# Exploring a minibinder against an NlpC/P60 domain-containing protein

The target is an NlpC/P60 domain-containing protein.

Target sequence: MKMKNKEFVSKLKNIAENYKTLYVMGCNGAALTNINKEIYIKSDSFNQDPERIKKIKNATSDTYGFDCVSIIKAILWGWEGDNDHIYGGATYLKDGILDVNADTMISQTSPTKDFSNILEGEVVWIKGHIGVYIGDGLVVECSPKFQDKVQITALENIGKKKGYESRKWSMHGKLPYIEY

Starting binder: MSEAEEDRAILEEIVAKFASELAVILENFDPDSEEDQRSLRAFLEHYAETFRAYVEFVRRRRQ

In silico complex, binder last:
């Protein structure tokens, strides 16, 4: 049974609001234990930039690492913030959902440039980056820009919002894994 | 790419991640550290689940 879009949005908001998170390229929701810090610093050149290493090493062990698309995959794979599981409860490839990058994920939708009819739980995409529309002109995204974590930003395509950083996106679309 | 080629690529990626992550864990492992022992156990449990999920993924493809 597919996750409903309202449930998907609720899970995204919960992560953004109630968990410590950090942008870590290639990390699918792992807690940043000392061992996981070493794994991810070695695994991707983005994480080897000196300022990124400093942020990763300074993170507490209850901080969860994500990249832009991995927040989406982690939720679809069952992430629940479980400290006793390496990926917070997510199971790689759960329900046959493949490990794709942001550009591949948008291609799995029927994307459109027309933001006037966007629904909660749709992905929003620009080349190399992805987020999820959560209603009320807002997006959950994980980005090293702005707060360098899972964060809420304004969907600039339909208007800036006071108190939020904003981003203009190229397209949006409905994921085949979500019921809208 | 064929389905067989796709499935092998997924498996090769899983095995490569398993091997490289295990090497990092064992290179830095302190047998007297409870945190390291917990991390190794969680790692092994995760990959057991991952390999089972891969087998199920292939089974679904054949149906």
């Amino acid at each position: 049974m597919k996750m409903k879009n309202k449930e998907f949005v609720s899970k995204l908001k919960n992560i953004a609001e109630n968990y410590k998170t950090l942008y870590v390229m290639g990390c699918n929701g792992a807690a940043l234990t000392n061992i996981n810090k070493e794994i991810y610093i070695k695994s991707d050149s983005f994480n080897q930039d000196p300022e990124r290493i400093k942020k990763i090493k300074n993170a507490t062990s209850d901080t969860y690492g994500f990249d832009c698309v991995s927040i989406i995959k982690a939720i679809l794979w069952g992430w629940e913030g479980d400290n006793d599981h390496i990926y917070g409860g997510a199971t790689y490839l759960k329900d046959g959902i493949l490990d794709v990058n942001a550009d591949t994920m948008i291609s799995q939708t029927s994307p459109t440039k027309d933001f006037s009819n966007i629904l909660e739980g749709e992905v929003v995409w620009i080349k190399g980056h992805i987020g999820v529309y959560i209603g009320d002109g807002l997006v959950v995204e994980c980005s090293p820009k702005f707060q360098d974590k899972v964060q809420i930003t304004a969907l600039e395509n339909i208007g800036k919002k006071k108190g939020y950083e904003s981003r203009k996106w190229s397209m949006h679309g409905k994921l085949p894994y979500i019921e809208y | 790419m064929s389905e067989a080629e796709e499935d092998r690529a997924i498996l090769e990626e899983i095995v490569a991640k398993f091997a490289s992550e295990l090497a990092v864990i064992l290179e830095n492992f302190d047998p007297d550290s409870e945190e390291d022992q917990r991390s190794l156990r969680a790692f092994l449990e995760h990959y057991a689940e991952t390999f089972r999920a891969y087998v199920e993924f292939v089974r679904r493809r054949r149906q």

Every structure and outcome we discuss is a model's prediction; none comes from an experiment.

## 1. Ala42 to Leu, His46 to Lys

We begin on the binder's second helix. Ala42 grazes the target's Asp84 and Ile86, while His46 rests against its His85, Ile86 and Tyr87.

Predicted binding is essentially unchanged, so we keep the starting design. Leu42 reaches Asp84, Lys46 hydrogen-bonds to Tyr87 but leaves His85, and the binder's Arg38 gains a salt bridge to Asp84. New contacts need not add up to a gain.

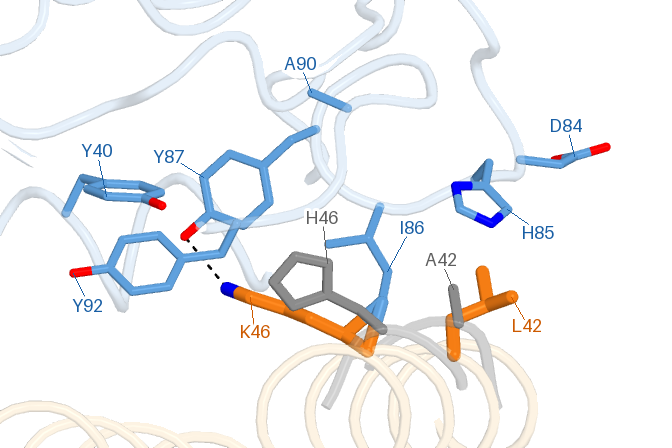
His46 to Lys and Ala42 to Leu near the target's Asp84, Ile86 and Tyr87, with old side chains gray, new ones orange and target residues blue. Dashes in these pictures mark polar contacts in a single prediction; a bond that most other predictions lack is treated as absent in the text.

## 2. Glu49 to Asp, Arg60 to Ala

Glu49 lightly touches the target's His85 and Thr91. Arg60 lies against the target's Asp95 and hydrogen-bonds to its backbone.

Predicted binding holds level, and we keep neither mutation. Asp49 still brushes Thr91, while Ala60 loses contact, suggesting that the arginine's hydrogen bond contributes little.

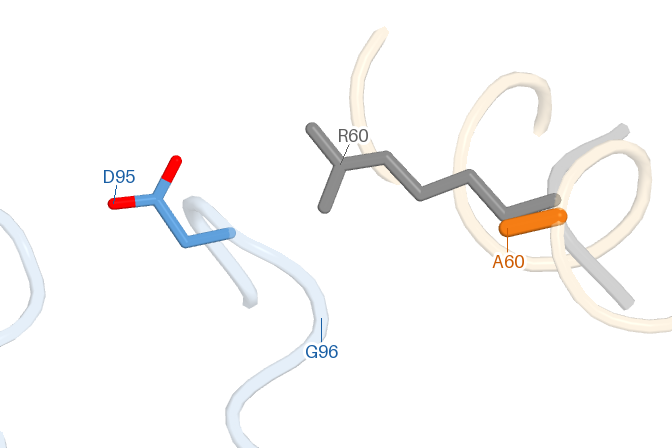
Arg60 to Ala beside the target's Asp95 and Gly96.

## 3. Glu13 to Arg, Val24 to Ala

Over on the first helix, Glu13 sits near a like charge, the target's Asp99. Val24 nestles against the target's Glu38, Ile39 and Lys42.

This mutant is predicted to bind more weakly, and we drop it. It cannot be placed reliably on the target. Losing valine's nonpolar bulk may outweigh any relief of repulsion, though we cannot separate the two mutations.

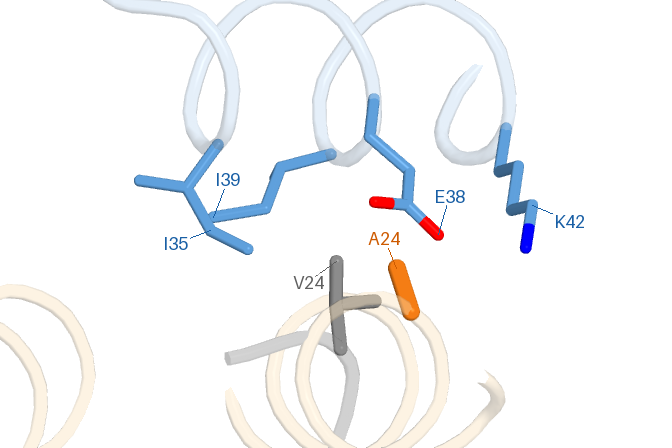
Val24 to Ala facing the target's Glu38, Ile39 and Lys42.

## 4. Ile14 to Phe, Tyr54 to Glu

Ile14 leans on the target's Tyr92, and Tyr54 just reaches its Leu93.

Predicted binding weakens, so the starting design stays. Both new side chains only skim Tyr92, with Glu54 also grazing Leu93. Perhaps the ring fits less well than isoleucine, or a carboxylate is unwelcome beside these largely nonpolar residues.

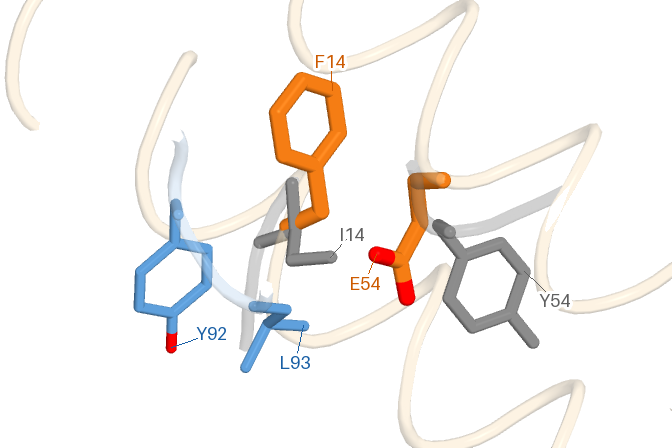
Ile14 to Phe and Tyr54 to Glu near the target's Tyr92 and Leu93.

## 5. Ser39 to Thr, Phe57 to Tyr

The binder's Ser39 touches the target's Ile35, and Phe57 covers its Gly96 and Leu98.

Here predicted binding is stronger, and this becomes the best design so far. Thr39 keeps Ile35 and adds a hydrogen bond to the target's Thr33, while Tyr57 retains Leu98. The binder's Glu49 also hydrogen-bonds to the target's Thr91. Threonine plausibly suits this spot by offering both a hydroxyl and a methyl group, but either mutation could be responsible.

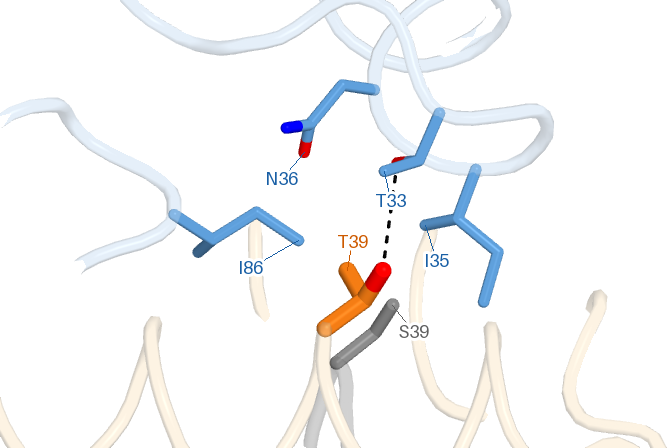
Ser39 to Thr next to the target's Thr33 and Ile35.

## 6. Ile10 to Ser, Arg38 to Leu

Ile10 brushes the target's Leu93 and Leu98. The binder's Arg38 has no lasting contact across the interface.

Predicted binding is much weaker, with no dependable placement, and we discard the pair. Such sparse contacts hardly explain the drop, though isoleucine might help hold the binder's helices together.

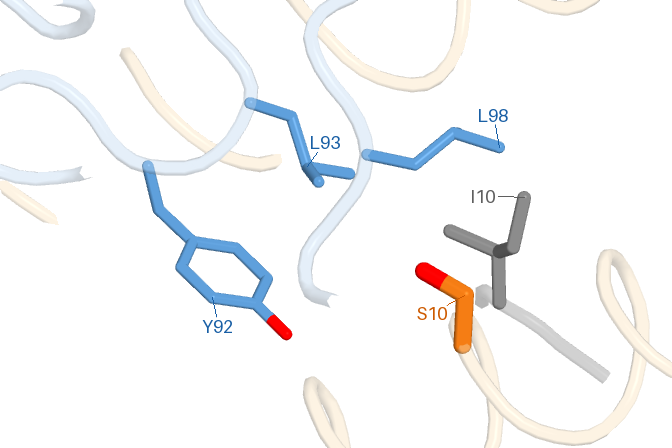
Ile10 to Ser near the target's Leu93 and Leu98.

## 7. Val24 to Leu, Ile25 to Leu

Val24 meets the target's Glu38 and Ile39, and Ile25 meets its Ile35 and Ile39.

The result is weaker predicted binding, so both original residues stay. Leu24 trades Glu38 for the target's Lys42, and Leu25 keeps only Ile35. Two salt bridges disappear: binder Lys17 to target Asp99, and binder Glu27 to target Lys42. Leucine's different shape may shift how the helix sits.

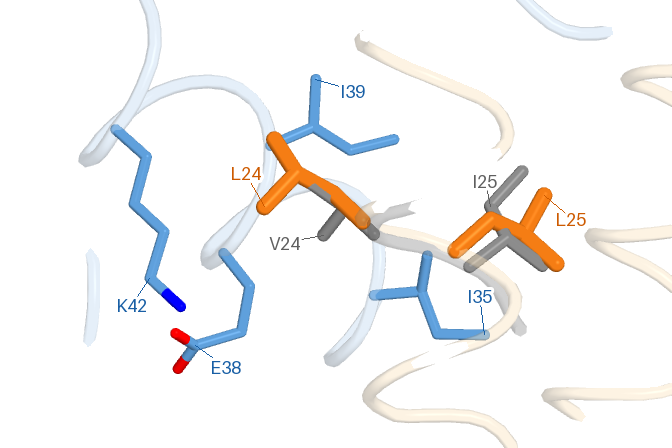
Val24 to Leu and Ile25 to Leu opposite the target's Ile35, Glu38, Ile39 and Lys42.

## 8. Asn28 to Asp, Arg60 to His

Asn28 makes glancing contact with the target's Ile35 and Glu38, as Arg60 now does with its Asp95 and Gly96.

We see no real change in predicted binding and keep the best design so far. Neither replacement holds onto the target, and the binder's Ile25 also loses its contacts. Once again, Arg60 looks dispensable.

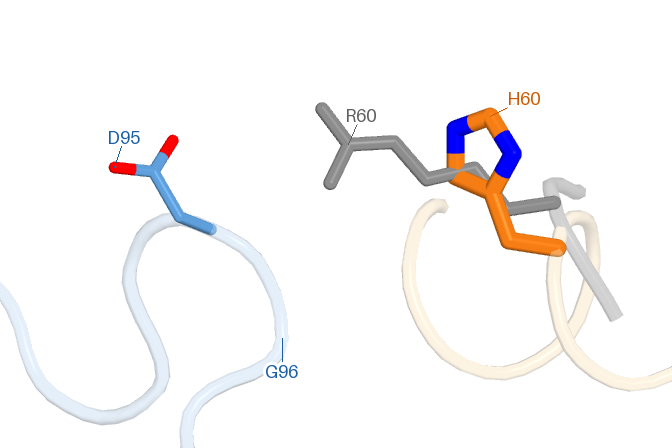
Arg60 to His by the target's Asp95 and Gly96.

## 9. Asp7 to Glu, Glu45 to Arg

Asp7 has no persistent partner on the target, and Glu45 only grazes the target's His85.

Predicted binding is much stronger, and we carry both mutations forward. Yet Glu7 makes no stable contact, and Arg45 merely brushes the target's Asp84. The binder's Asn28 settles against the target's Glu38, while Ile25 loses its contacts. These changes do not explain so large a gain; a positive charge near Asp84 is one possibility.

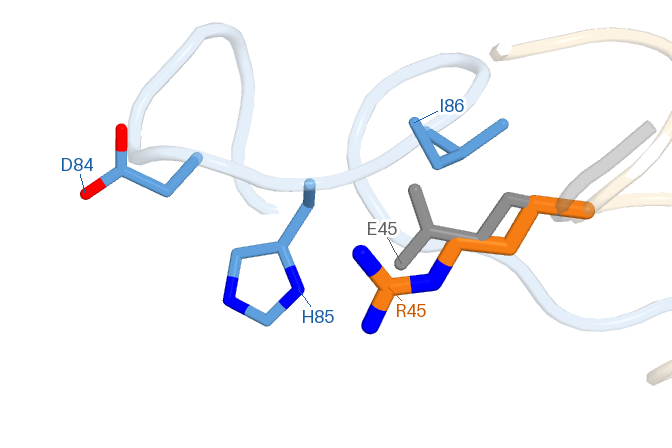
Glu45 to Arg near the target's Asp84 and His85.

## 10. Ile10 to Phe, Glu35 to Lys

Ile10 still lies at the edge of the target's Leu93 and Leu98. The binder's Glu35 touches the target's Thr33 and hydrogen-bonds to the backbone of its Asn34.

Predicted binding becomes far weaker, and we leave this mutant behind. Its position on the target is uncertain. Lysine cannot accept a hydrogen bond as glutamate does, and position 10 may need isoleucine's particular shape; either could matter.

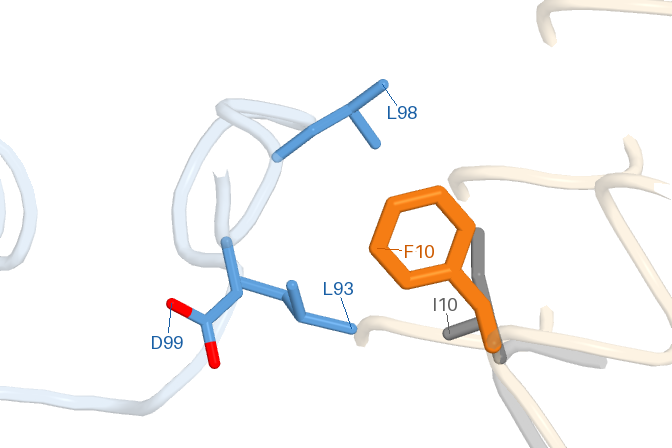
Ile10 to Phe beside the target's Leu93 and Leu98.

## 11. Glu35 to Thr, His46 to Glu

Glu35 holds the target's Thr33 and Asn34, while His46 rests against its Tyr87.

Much weaker predicted binding rules this pair out. Thr35 loses contact, perhaps because it is too short. Glu46 leaves Tyr87 for the target's Ile86 and a hydrogen bond to its Thr91. The binder's Lys17 also loses its salt bridge to Asp99, so the disturbance seems to spread.

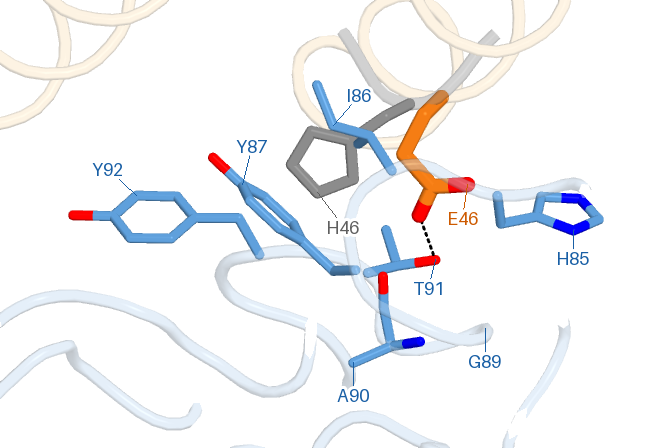
His46 to Glu among the target's Ile86, Tyr87 and Thr91.

## 12. Asp36 to Phe, Ala53 to Val

The binder's Asp36 sits against the target's Ile35, and Ala53 against its Leu93.

This pair is predicted to bind far more weakly, so we move on without it. No trustworthy arrangement of the complex emerges. Both mutations add nonpolar bulk where the surfaces already meet, and either might crowd the interface.

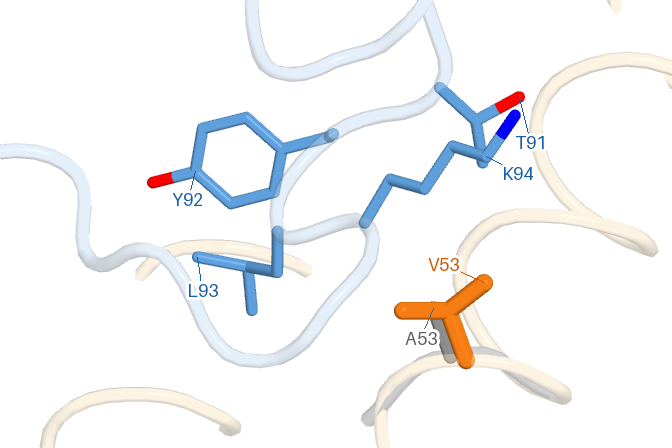
Ala53 to Val facing the target's Tyr92 and Leu93.

## 13. Glu27 to Arg, Glu49 to Asp

Glu27 now only brushes the target's Lys42, and Glu49 its Thr91.

Predicted binding is weaker, and we retain both glutamates. Arg27 puts a positive charge near Lys42, while Asp49 skims the target's His85 and Thr91. Repulsion is the likelier cause, since Asp49 was tolerated in mutant 2, albeit in a different background.

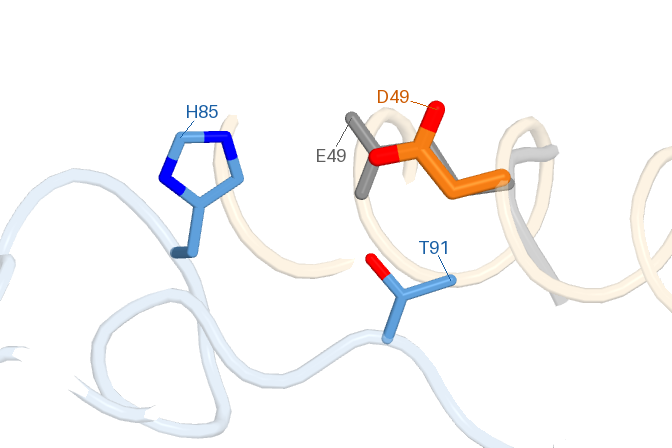
Glu49 to Asp near the target's His85 and Thr91.

## 14. Glu35 to Tyr, Arg45 to Leu

We return to Glu35, with its hold on the target's Thr33 and Asn34, and to Arg45, just within reach of its Asp84.

Predicted binding turns out much weaker, and neither mutation stays. Tyr35 only grazes its partners, Leu45 loses contact, and the binder's Thr39 loses its hydrogen bond to Thr33. All three mutants replacing Glu35 fare poorly, which suggests it is an anchor, although each carries a second mutation.

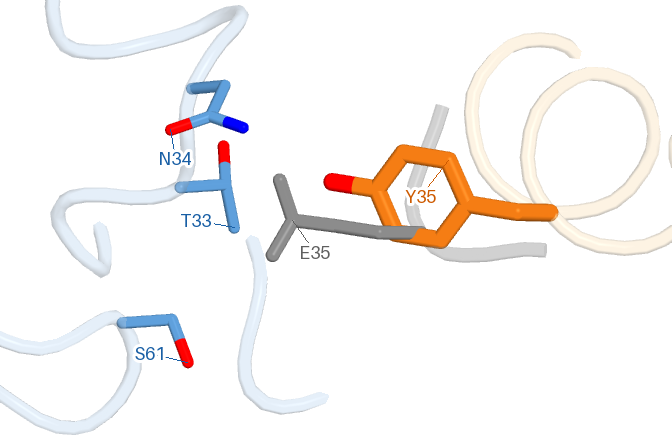
Glu35 to Tyr beside the target's Thr33 and Asn34.

## 15. Lys17 to Arg, Glu21 to Gln, Ala53 to Ser, Glu56 to Arg

Lys17 forms a salt bridge with the target's Asp99. Glu21 touches the target's Ile39, Ala53 touches its Leu93, and Glu56 has no regular partner.

Together these give stronger predicted binding, and we keep all four. Arg17 preserves the salt bridge while lying against the target's Tyr92 and hydrogen-bonding to it. Ser53 hydrogen-bonds to the backbone of that same tyrosine. Gln21 keeps Ile39, and Arg56 brushes the target's Thr91. Holding Tyr92 from both helices is a plausible reason, but no single mutation can take the credit.

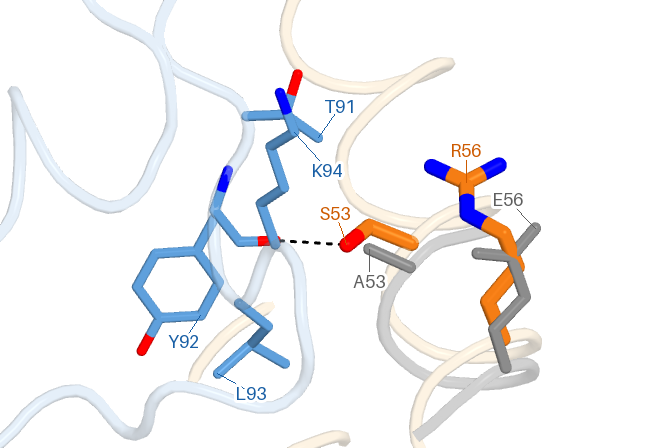
Ala53 to Ser and Glu56 to Arg near the target's Thr91, Tyr92 and Leu93.

## What this target wants from a binder

The best design overall combines mutants 5, 9 and 15. Its interface is confidently modelled, and its predicted binding is much stronger than at the start.

Final binder: MSEAEEERAILEEIVARFASQLAVILENFDPDSEEDQRTLRAFLRHYAETFRSYVRYVRRRRQ

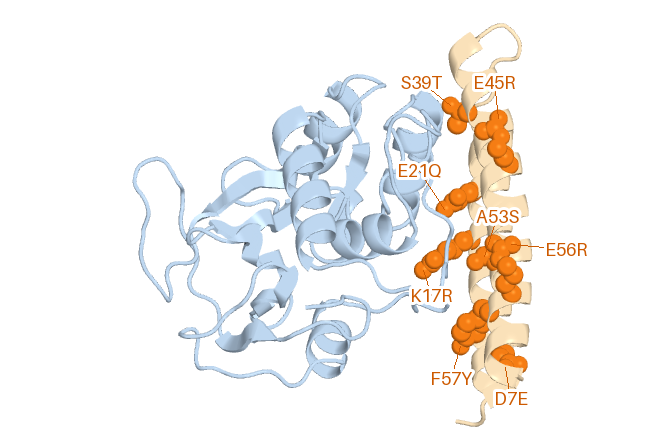
The final complex, with the target pale blue, the binder pale orange and side chains that differ from the start as orange spheres.

Because mutations came in groups, advice on any one position is an inference. Around the target's Tyr92, the predictions favor Ile14 and Thr50 for packing, a small hydrogen-bonding serine at 53, and an arginine at 17 that also reaches Asp99. Nearby, the binder's Tyr57 covers Leu98 and His46 meets Tyr87.

At the target's stretch from Thr33 to Lys42, they favor Glu35 and Thr39 for hydrogen bonds, the branched nonpolar Val24 and Ile25 for packing, and an acidic residue at 27 opposite Lys42. They also favor keeping Ile10 and the pair Glu7 and Arg45, despite few direct contacts, while position 60 appears tolerant.

The changes to avoid, by these predictions, are replacing Glu35 or Ile10, resizing Val24, putting a positive charge at 27, and adding nonpolar bulk at 36 and 53 together.